Substitutions in a nanobody modelled against a GIY-YIG nuclease family protein

The target is a GIY-YIG nuclease family protein from Bacteroidota, or possibly one domain of it.

Target sequence: MSYKVFVLYSHLHDRLFVGYTTSLTDYMITMNVMESDNPLYEFRPWTLIHMELFVAEEEALIRDGFLKQEIGQNYIRREVLPMFDFGS

Starting nanobody (VHH) sequence: QLQLVESGGGLVQPGGSLRLSCEASGFKFSLAWMGWYRQAPGKQRELVAYITLLGNTFYADSVKGRFTISRDNAKNTVYLQMNSLRPEDTAIYYCAKLRLTWDGQVSSYWGKGTPVTVSS

Here is the predicted structure of the unmutated complex.
Amino acid sequence: MSYKVFVLYSHLHDRLFVGYTTSLTDYMITMNVMESDNPLYEFRPWTLIHMELFVAEEEALIRDGFLKQEIGQNYIRREVLPMFDFGS
Amino acid sequence: QLQLVESGGGLVQPGGSLRLSCEASGFKFSLAWMGWYRQAPGKQRELVAYITLLGNTFYADSVKGRFTISRDNAKNTVYLQMNSLRPEDTAIYYCAKLRLTWDGQVSSYWGKGTPVTVSS
């Protein structure tokens, strides 16, 4: 099974979410249809802007941790996010 | 109110089978990820299996091939079919509702548990 390290973006709130999963489709659906009492609810819609595949869970965990740190967040905003247009 | 009510635990011989049930209420069951955790005496609670809203499943290595998680959205019920039971499967089994958080997938609520004892 493969692990997916992914990045979601909330354009209405300018927020990033980084995670990893083997079930990305379920994750994407859940992020956008979650119950209103979930703290992530207010940030909808969540858009997938980046994904990386890993065979080993350990590698995915390391990458997930890096992308959650300031240097990884800055990389996403500098190199990934500009490839998307959120309606201006 | 959110409730998870487990049933189906008991005493069983090694090699035997049990089917655990968990009836859920107080949330939109069909949209939730559901799971089973277990806690043996003196050990940490550990994930046994989960099932996503689309029916995709995950199993701990120690139970793969022996346990099957399933759901029936019409009955708001999640099941754990446990076959080829071993003494090391002895634990209190907890049904759990999972939720996504800023730190990933975690259990957000679980029931009171149903005890399973596997011994001769």

The site on the target takes in a helix bearing Asp26, Tyr27, Ile29, Thr30 and Met31, a loop that includes Glu35, Asn38 and Leu40, and the nearby side chains of Arg15, Phe17, Phe43 and Trp46. Both chains are numbered sequentially, without an antibody numbering scheme.

All structures and binding outcomes here are computed, and none is measured. Each mutant is made from the best design so far, the incumbent, and compared with it.

Mutant 1. Asparagine in place of Trp33, in CDR1, is predicted to reduce affinity for the target. The tryptophan lies against the target's Asp26 and Tyr27 and forms a hydrogen bond with Thr30, whereas the mutant has no reliable bound arrangement. Asparagine can also donate a hydrogen bond, but is probably too short to cover the helix as the indole does.

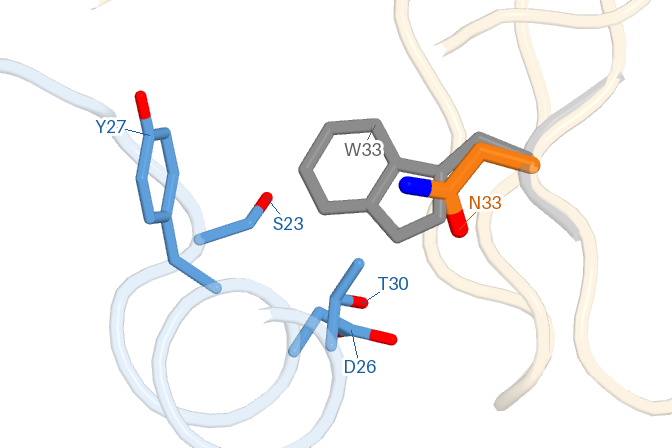
Asparagine (orange) in place of Trp33 (gray), overlaid on the incumbent's pose, with target Asp26, Tyr27 and Thr30 in blue. In every panel, a dashed line is a polar contact in that particular model; the text counts only contacts that most of the models share.

Mutant 2. Carrying serine in place of Thr52, in CDR2, the binder is expected to attach less firmly. The threonine both rests against and hydrogen-bonds to target Asp26. Serine retains a hydroxyl, yet the mutant cannot be placed with confidence, which suggests that threonine's methyl group helps to fill the space or orient the bond.

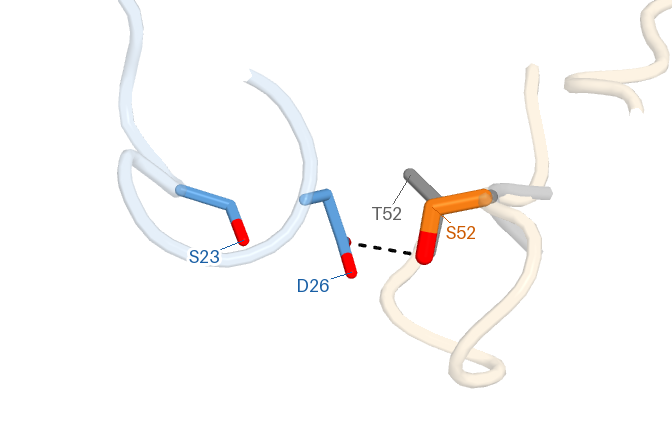
Serine in place of Thr52, beside target Ser23 and Asp26.

Mutant 3. Tyrosine in place of Thr52 amounts to a predicted setback. No convincing complex emerges to show what becomes of the hydrogen bond to target Asp26. As with serine, a hydroxyl alone seems insufficient, and the ring would hold it much farther from the backbone.

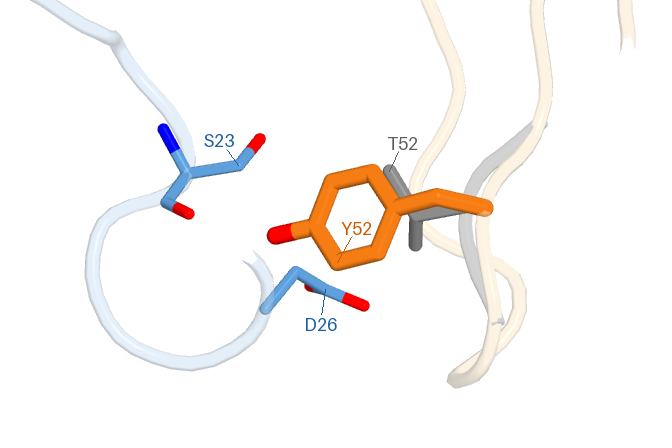
Tyrosine in place of Thr52, overlaid on the incumbent's pose near target Ser23 and Asp26.

Mutant 4. With glycine in place of Leu53, in CDR2, computed binding decreases. The leucine leans on target Asp26, while the mutant's position on the target is uncertain. Glycine removes the side chain and may also loosen a loop whose neighbouring residues engage the same aspartate.

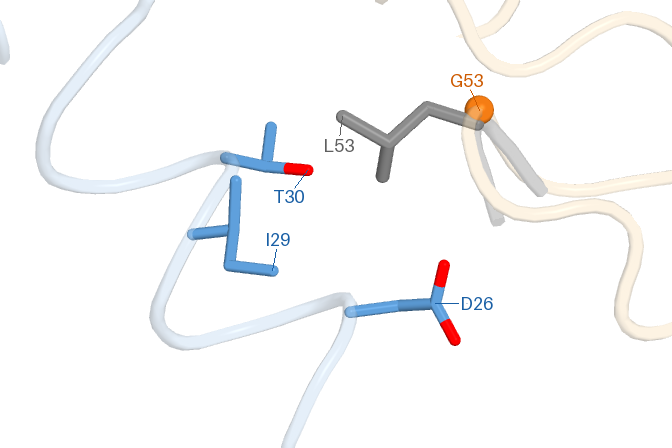
Glycine in place of Leu53, overlaid on the incumbent's pose near target Asp26, Ile29 and Thr30.

Mutant 5. Valine in place of Trp102, in CDR3, is predicted to lower affinity. The tryptophan nestles among the target's Arg15, Phe17, Leu40, Phe43 and Trp46, a largely hydrophobic patch suited to a broad aromatic ring. The mutant yields no dependable pose, plausibly because valine cannot span that patch.

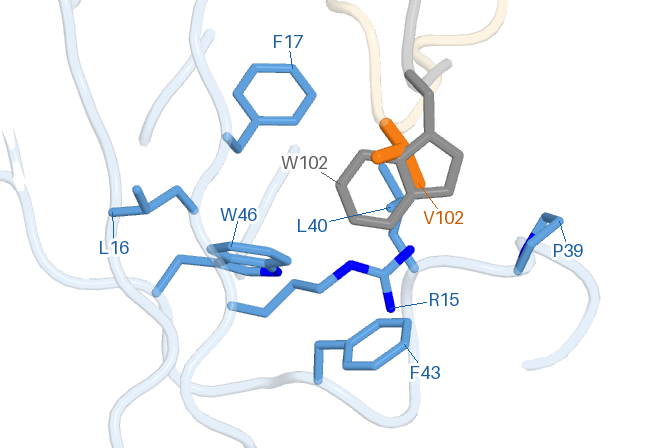
Valine in place of Trp102, with target Arg15, Phe17, Leu40, Phe43 and Trp46.

Mutant 6. Bearing aspartate in place of Leu54, in CDR2, the binder is expected to hold the target less tightly. The leucine meets target Thr25, Asp26 and Ile29, and its backbone hydrogen-bonds to Asp26. The mutant's binding mode is unresolved, but lost nonpolar contact and repulsion between two carboxylates are both likely costs. The starting design remains the incumbent.

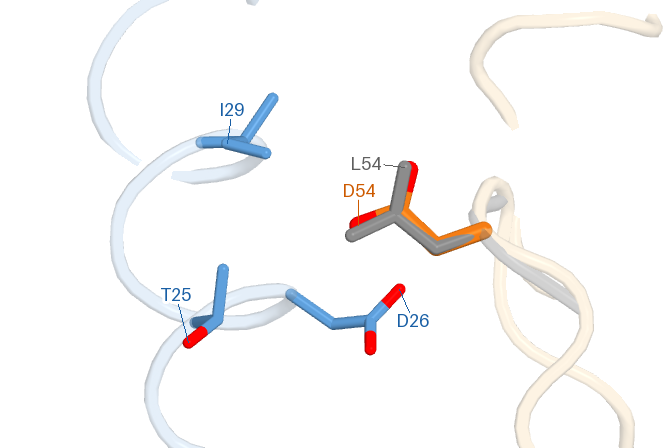
Aspartate in place of Leu54, overlaid on the incumbent's pose near target Thr25, Asp26 and Ile29.

Mutant 7. Leucine in place of Phe58, in CDR2, is a predicted improvement. The phenylalanine has no lasting contact with the target, and the leucine only grazes target Thr22, so the contacts do little to explain the gain. Leu58 is carried forward.

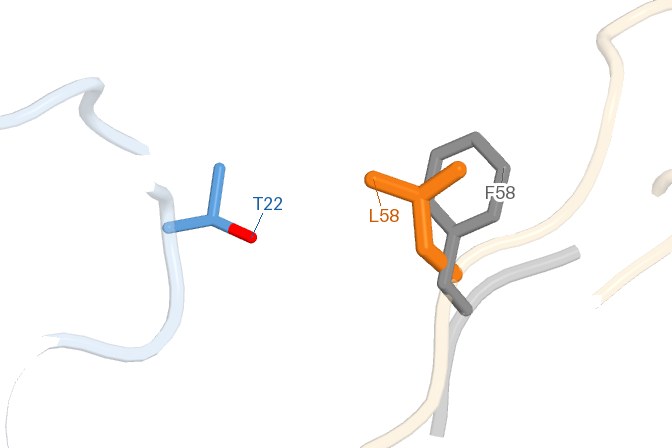
Leucine in place of Phe58, near target Thr22.

Mutant 8. With proline in place of Leu100, in CDR3, computed binding increases greatly. The leucine lies against target Tyr27, Thr30 and Met31. Proline gives up Tyr27, keeps the other two and adds Met34 and Leu40, while the backbone hydrogen bond to target Asn38 persists. Elsewhere, the binder's Leu53 gains contact with target Ile29. The ring may hold CDR3 in a shape that fits this mostly nonpolar surface. This mutant becomes the incumbent.

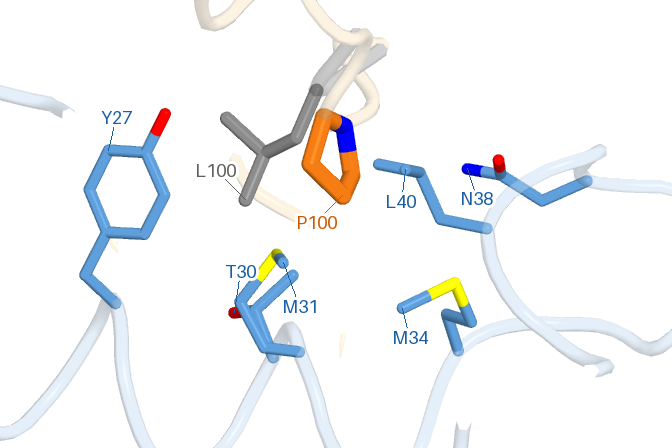
Proline in place of Leu100, with target Tyr27, Thr30, Met31, Met34, Asn38 and Leu40.

Mutant 9. Lysine in place of Pro100 is predicted to reduce affinity sharply. Where proline fits against target Thr30, Met31, Met34 and Leu40, lysine gives no trustworthy complex. It would both release the backbone restraint and bring a charge to a surface that accepts leucine and favors proline. Pro100 stays.

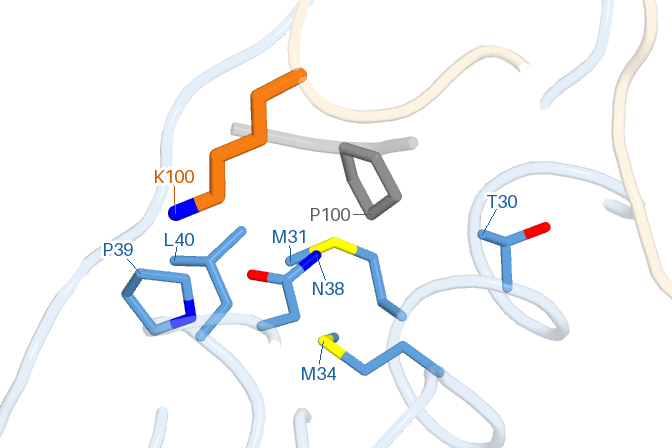
Lysine in place of Pro100, overlaid on the incumbent's pose near target Thr30, Met31, Met34 and Leu40.

Mutant 10. Carrying leucine in place of Gln105, in CDR3, the binder is expected to attach more firmly. The glutamine rests against target Tyr27, which the leucine merely brushes. A less polar side chain may be easier to desolvate beside the ring, but the contacts themselves do not account for the result. Leu105 joins Leu58 and Pro100 in the incumbent.

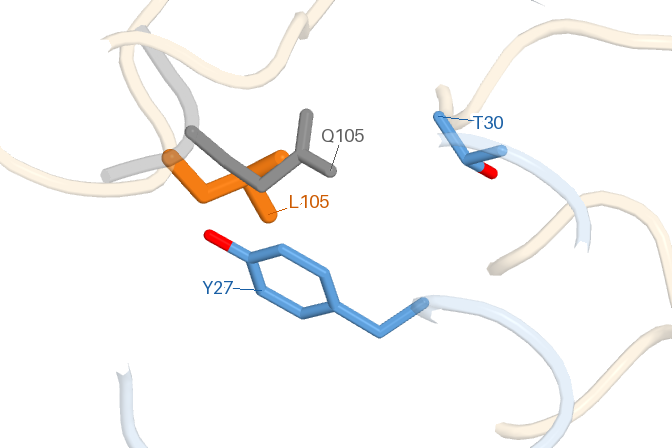
Leucine in place of Gln105, near target Tyr27 and Thr30.

Mutant 11. Glycine in place of Leu58 is a modelled setback. In the present incumbent, the leucine sits against target Met1. Glycine makes no consistent contact, and the binder's Pro100 also parts from target Leu40. Since leucine outranks both phenylalanine and glycine, a medium-sized aliphatic group appears to suit this position.

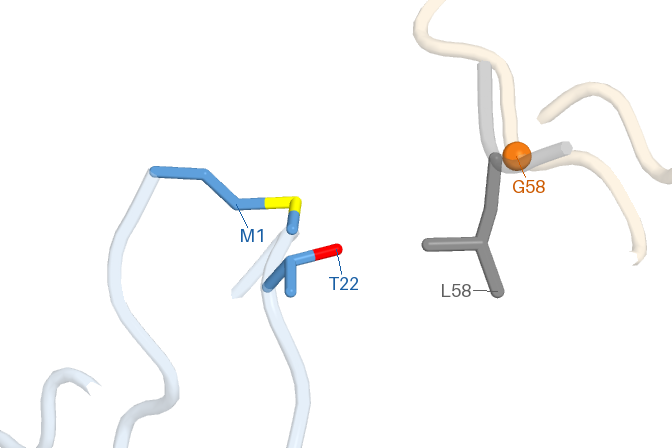
Glycine in place of Leu58, with target Met1 and Thr22.

Mutant 12. With tyrosine in place of Asn56, in CDR2, predicted binding declines. The asparagine's hydrogen bond to target Asp26 gives way to glancing contacts with Ser23 and Asp26, and the binder's Leu54 loses touch with target Ile29. The ring seems to displace a well-positioned polar group while offering little in return.

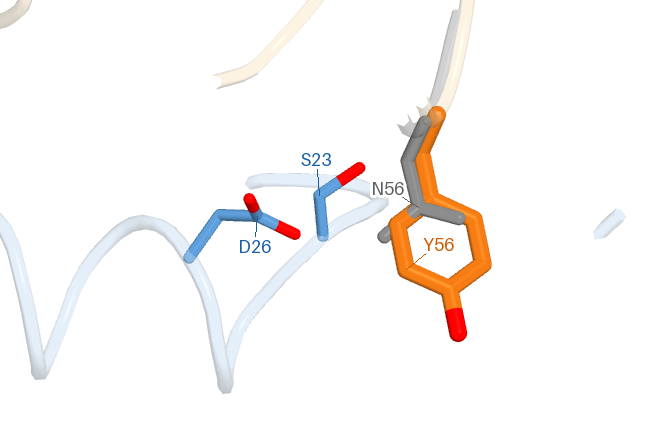
Tyrosine in place of Asn56, beside target Ser23 and Asp26.

Mutant 13. Tryptophan in place of Thr52 is predicted to weaken affinity severely. Threonine's close, hydrogen-bonded fit with target Asp26 is replaced by no well-defined pose, and the indole probably crowds the helix. With serine and tyrosine also disfavored, the position appears to need threonine's shape as well as its hydroxyl.

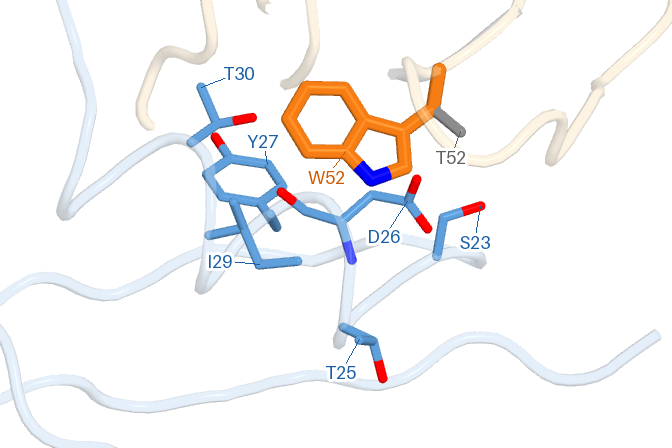
Tryptophan in place of Thr52, overlaid on the incumbent's pose near target Ser23, Asp26, Tyr27 and Thr30.

Mutant 14. Bearing leucine in place of Trp102, the binder is expected to grip less firmly. Leucine still reaches target Phe17 and Leu40 but misses Arg15, Phe43 and Trp46, and the binder's Pro100 loses its own contact with Leu40. Taken with the valine mutant, this suggests that hydrophobicity cannot make up for the reach of the indole.

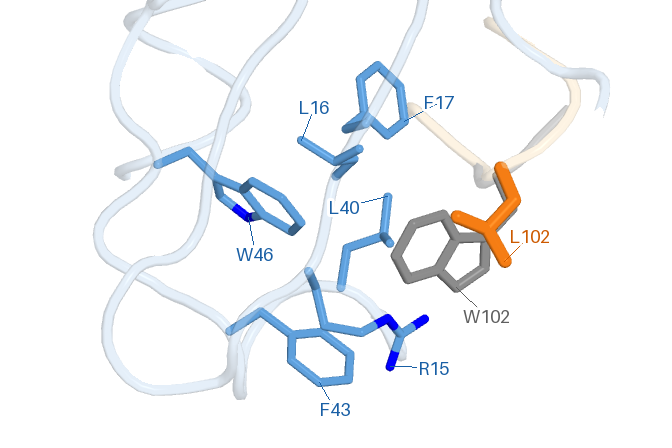
Leucine in place of Trp102, with target Arg15, Phe17, Leu40, Phe43 and Trp46.

Mutant 15. Tyrosine in place of Asp103, in CDR3, is predicted to be a neutral change. Either residue only skims target Lys68, so neither the charge nor the ring seems to contribute much. The incumbent keeps Asp103.

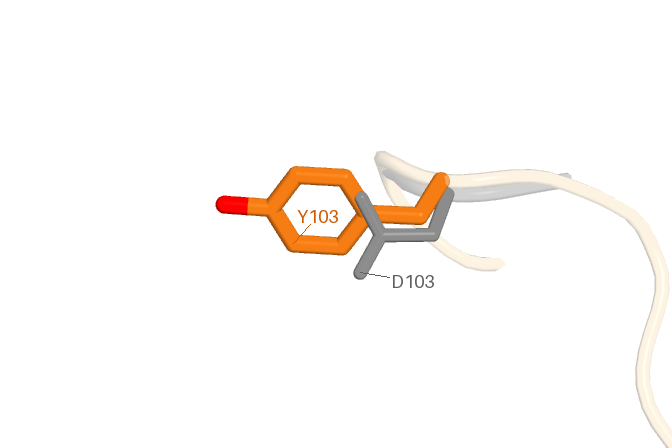
Tyrosine in place of Asp103, with no target residue near enough to be drawn.

Mutant 16. With tyrosine in place of Arg99, in CDR3, computed binding decreases. The arginine lightly touches target Asp37, Asn38 and Pro39, and the tyrosine only Asn38. Such faint contacts explain little, although a positive charge may be useful beside this acidic loop. Arg99 is retained.

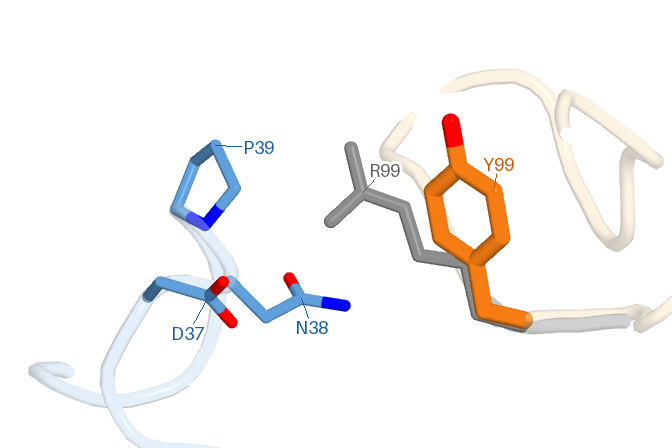
Tyrosine in place of Arg99, near target Asp37, Asn38 and Pro39.

The best design overall is mutant 10, with leucine in place of Phe58, proline in place of Leu100 and leucine in place of Gln105. Its predicted binding is far better than that of the starting design, and its interface is modelled with moderate confidence.

Final sequence: QLQLVESGGGLVQPGGSLRLSCEASGFKFSLAWMGWYRQAPGKQRELVAYITLLGNTLYADSVKGRFTISRDNAKNTVYLQMNSLRPEDTAIYYCAKLRPTWDGLVSSYWGKGTPVTVSS

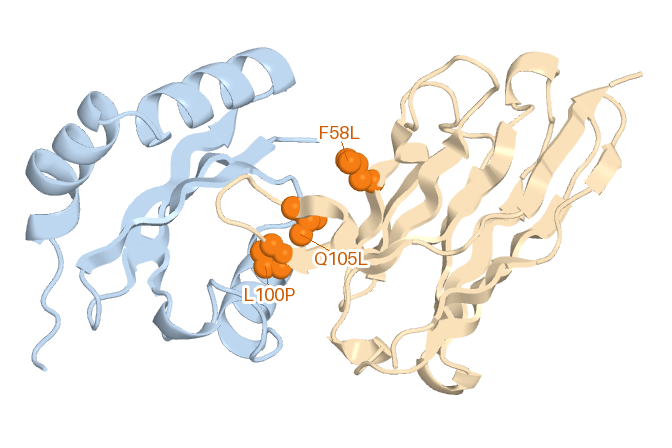
The final complex, with the target in pale blue, the binder in pale orange and its Leu58, Pro100 and Leu105 side chains as orange spheres.

Against this target, the predictions favor a binder that surrounds Asp26 on the target helix. The binder's Thr52 and Asn56 and the backbone of Leu54 supply hydrogen bonds to it, while Leu53 and Leu54 also cover target Ile29. The binder's Trp33 lays a broad ring along the same helix, and its Lys97 forms a salt bridge with target Glu35, though no mutant tests that pairing.

In the binder's CDR3, the predictions favor a rigid, nonpolar proline at 100 and a full tryptophan ring at 102 for the target patch around Phe17, Leu40, Phe43 and Trp46. At the margins they prefer leucine at binder positions 58 and 105 and arginine at 99, for less evident reasons, while 103 accepts aspartate or tyrosine. They disfavor smaller side chains at 33, 52, 53 and 102, glycine at 58, bulky rings at 52 and 56, an acid at 54 and, especially, lysine at 100 or tryptophan at 52.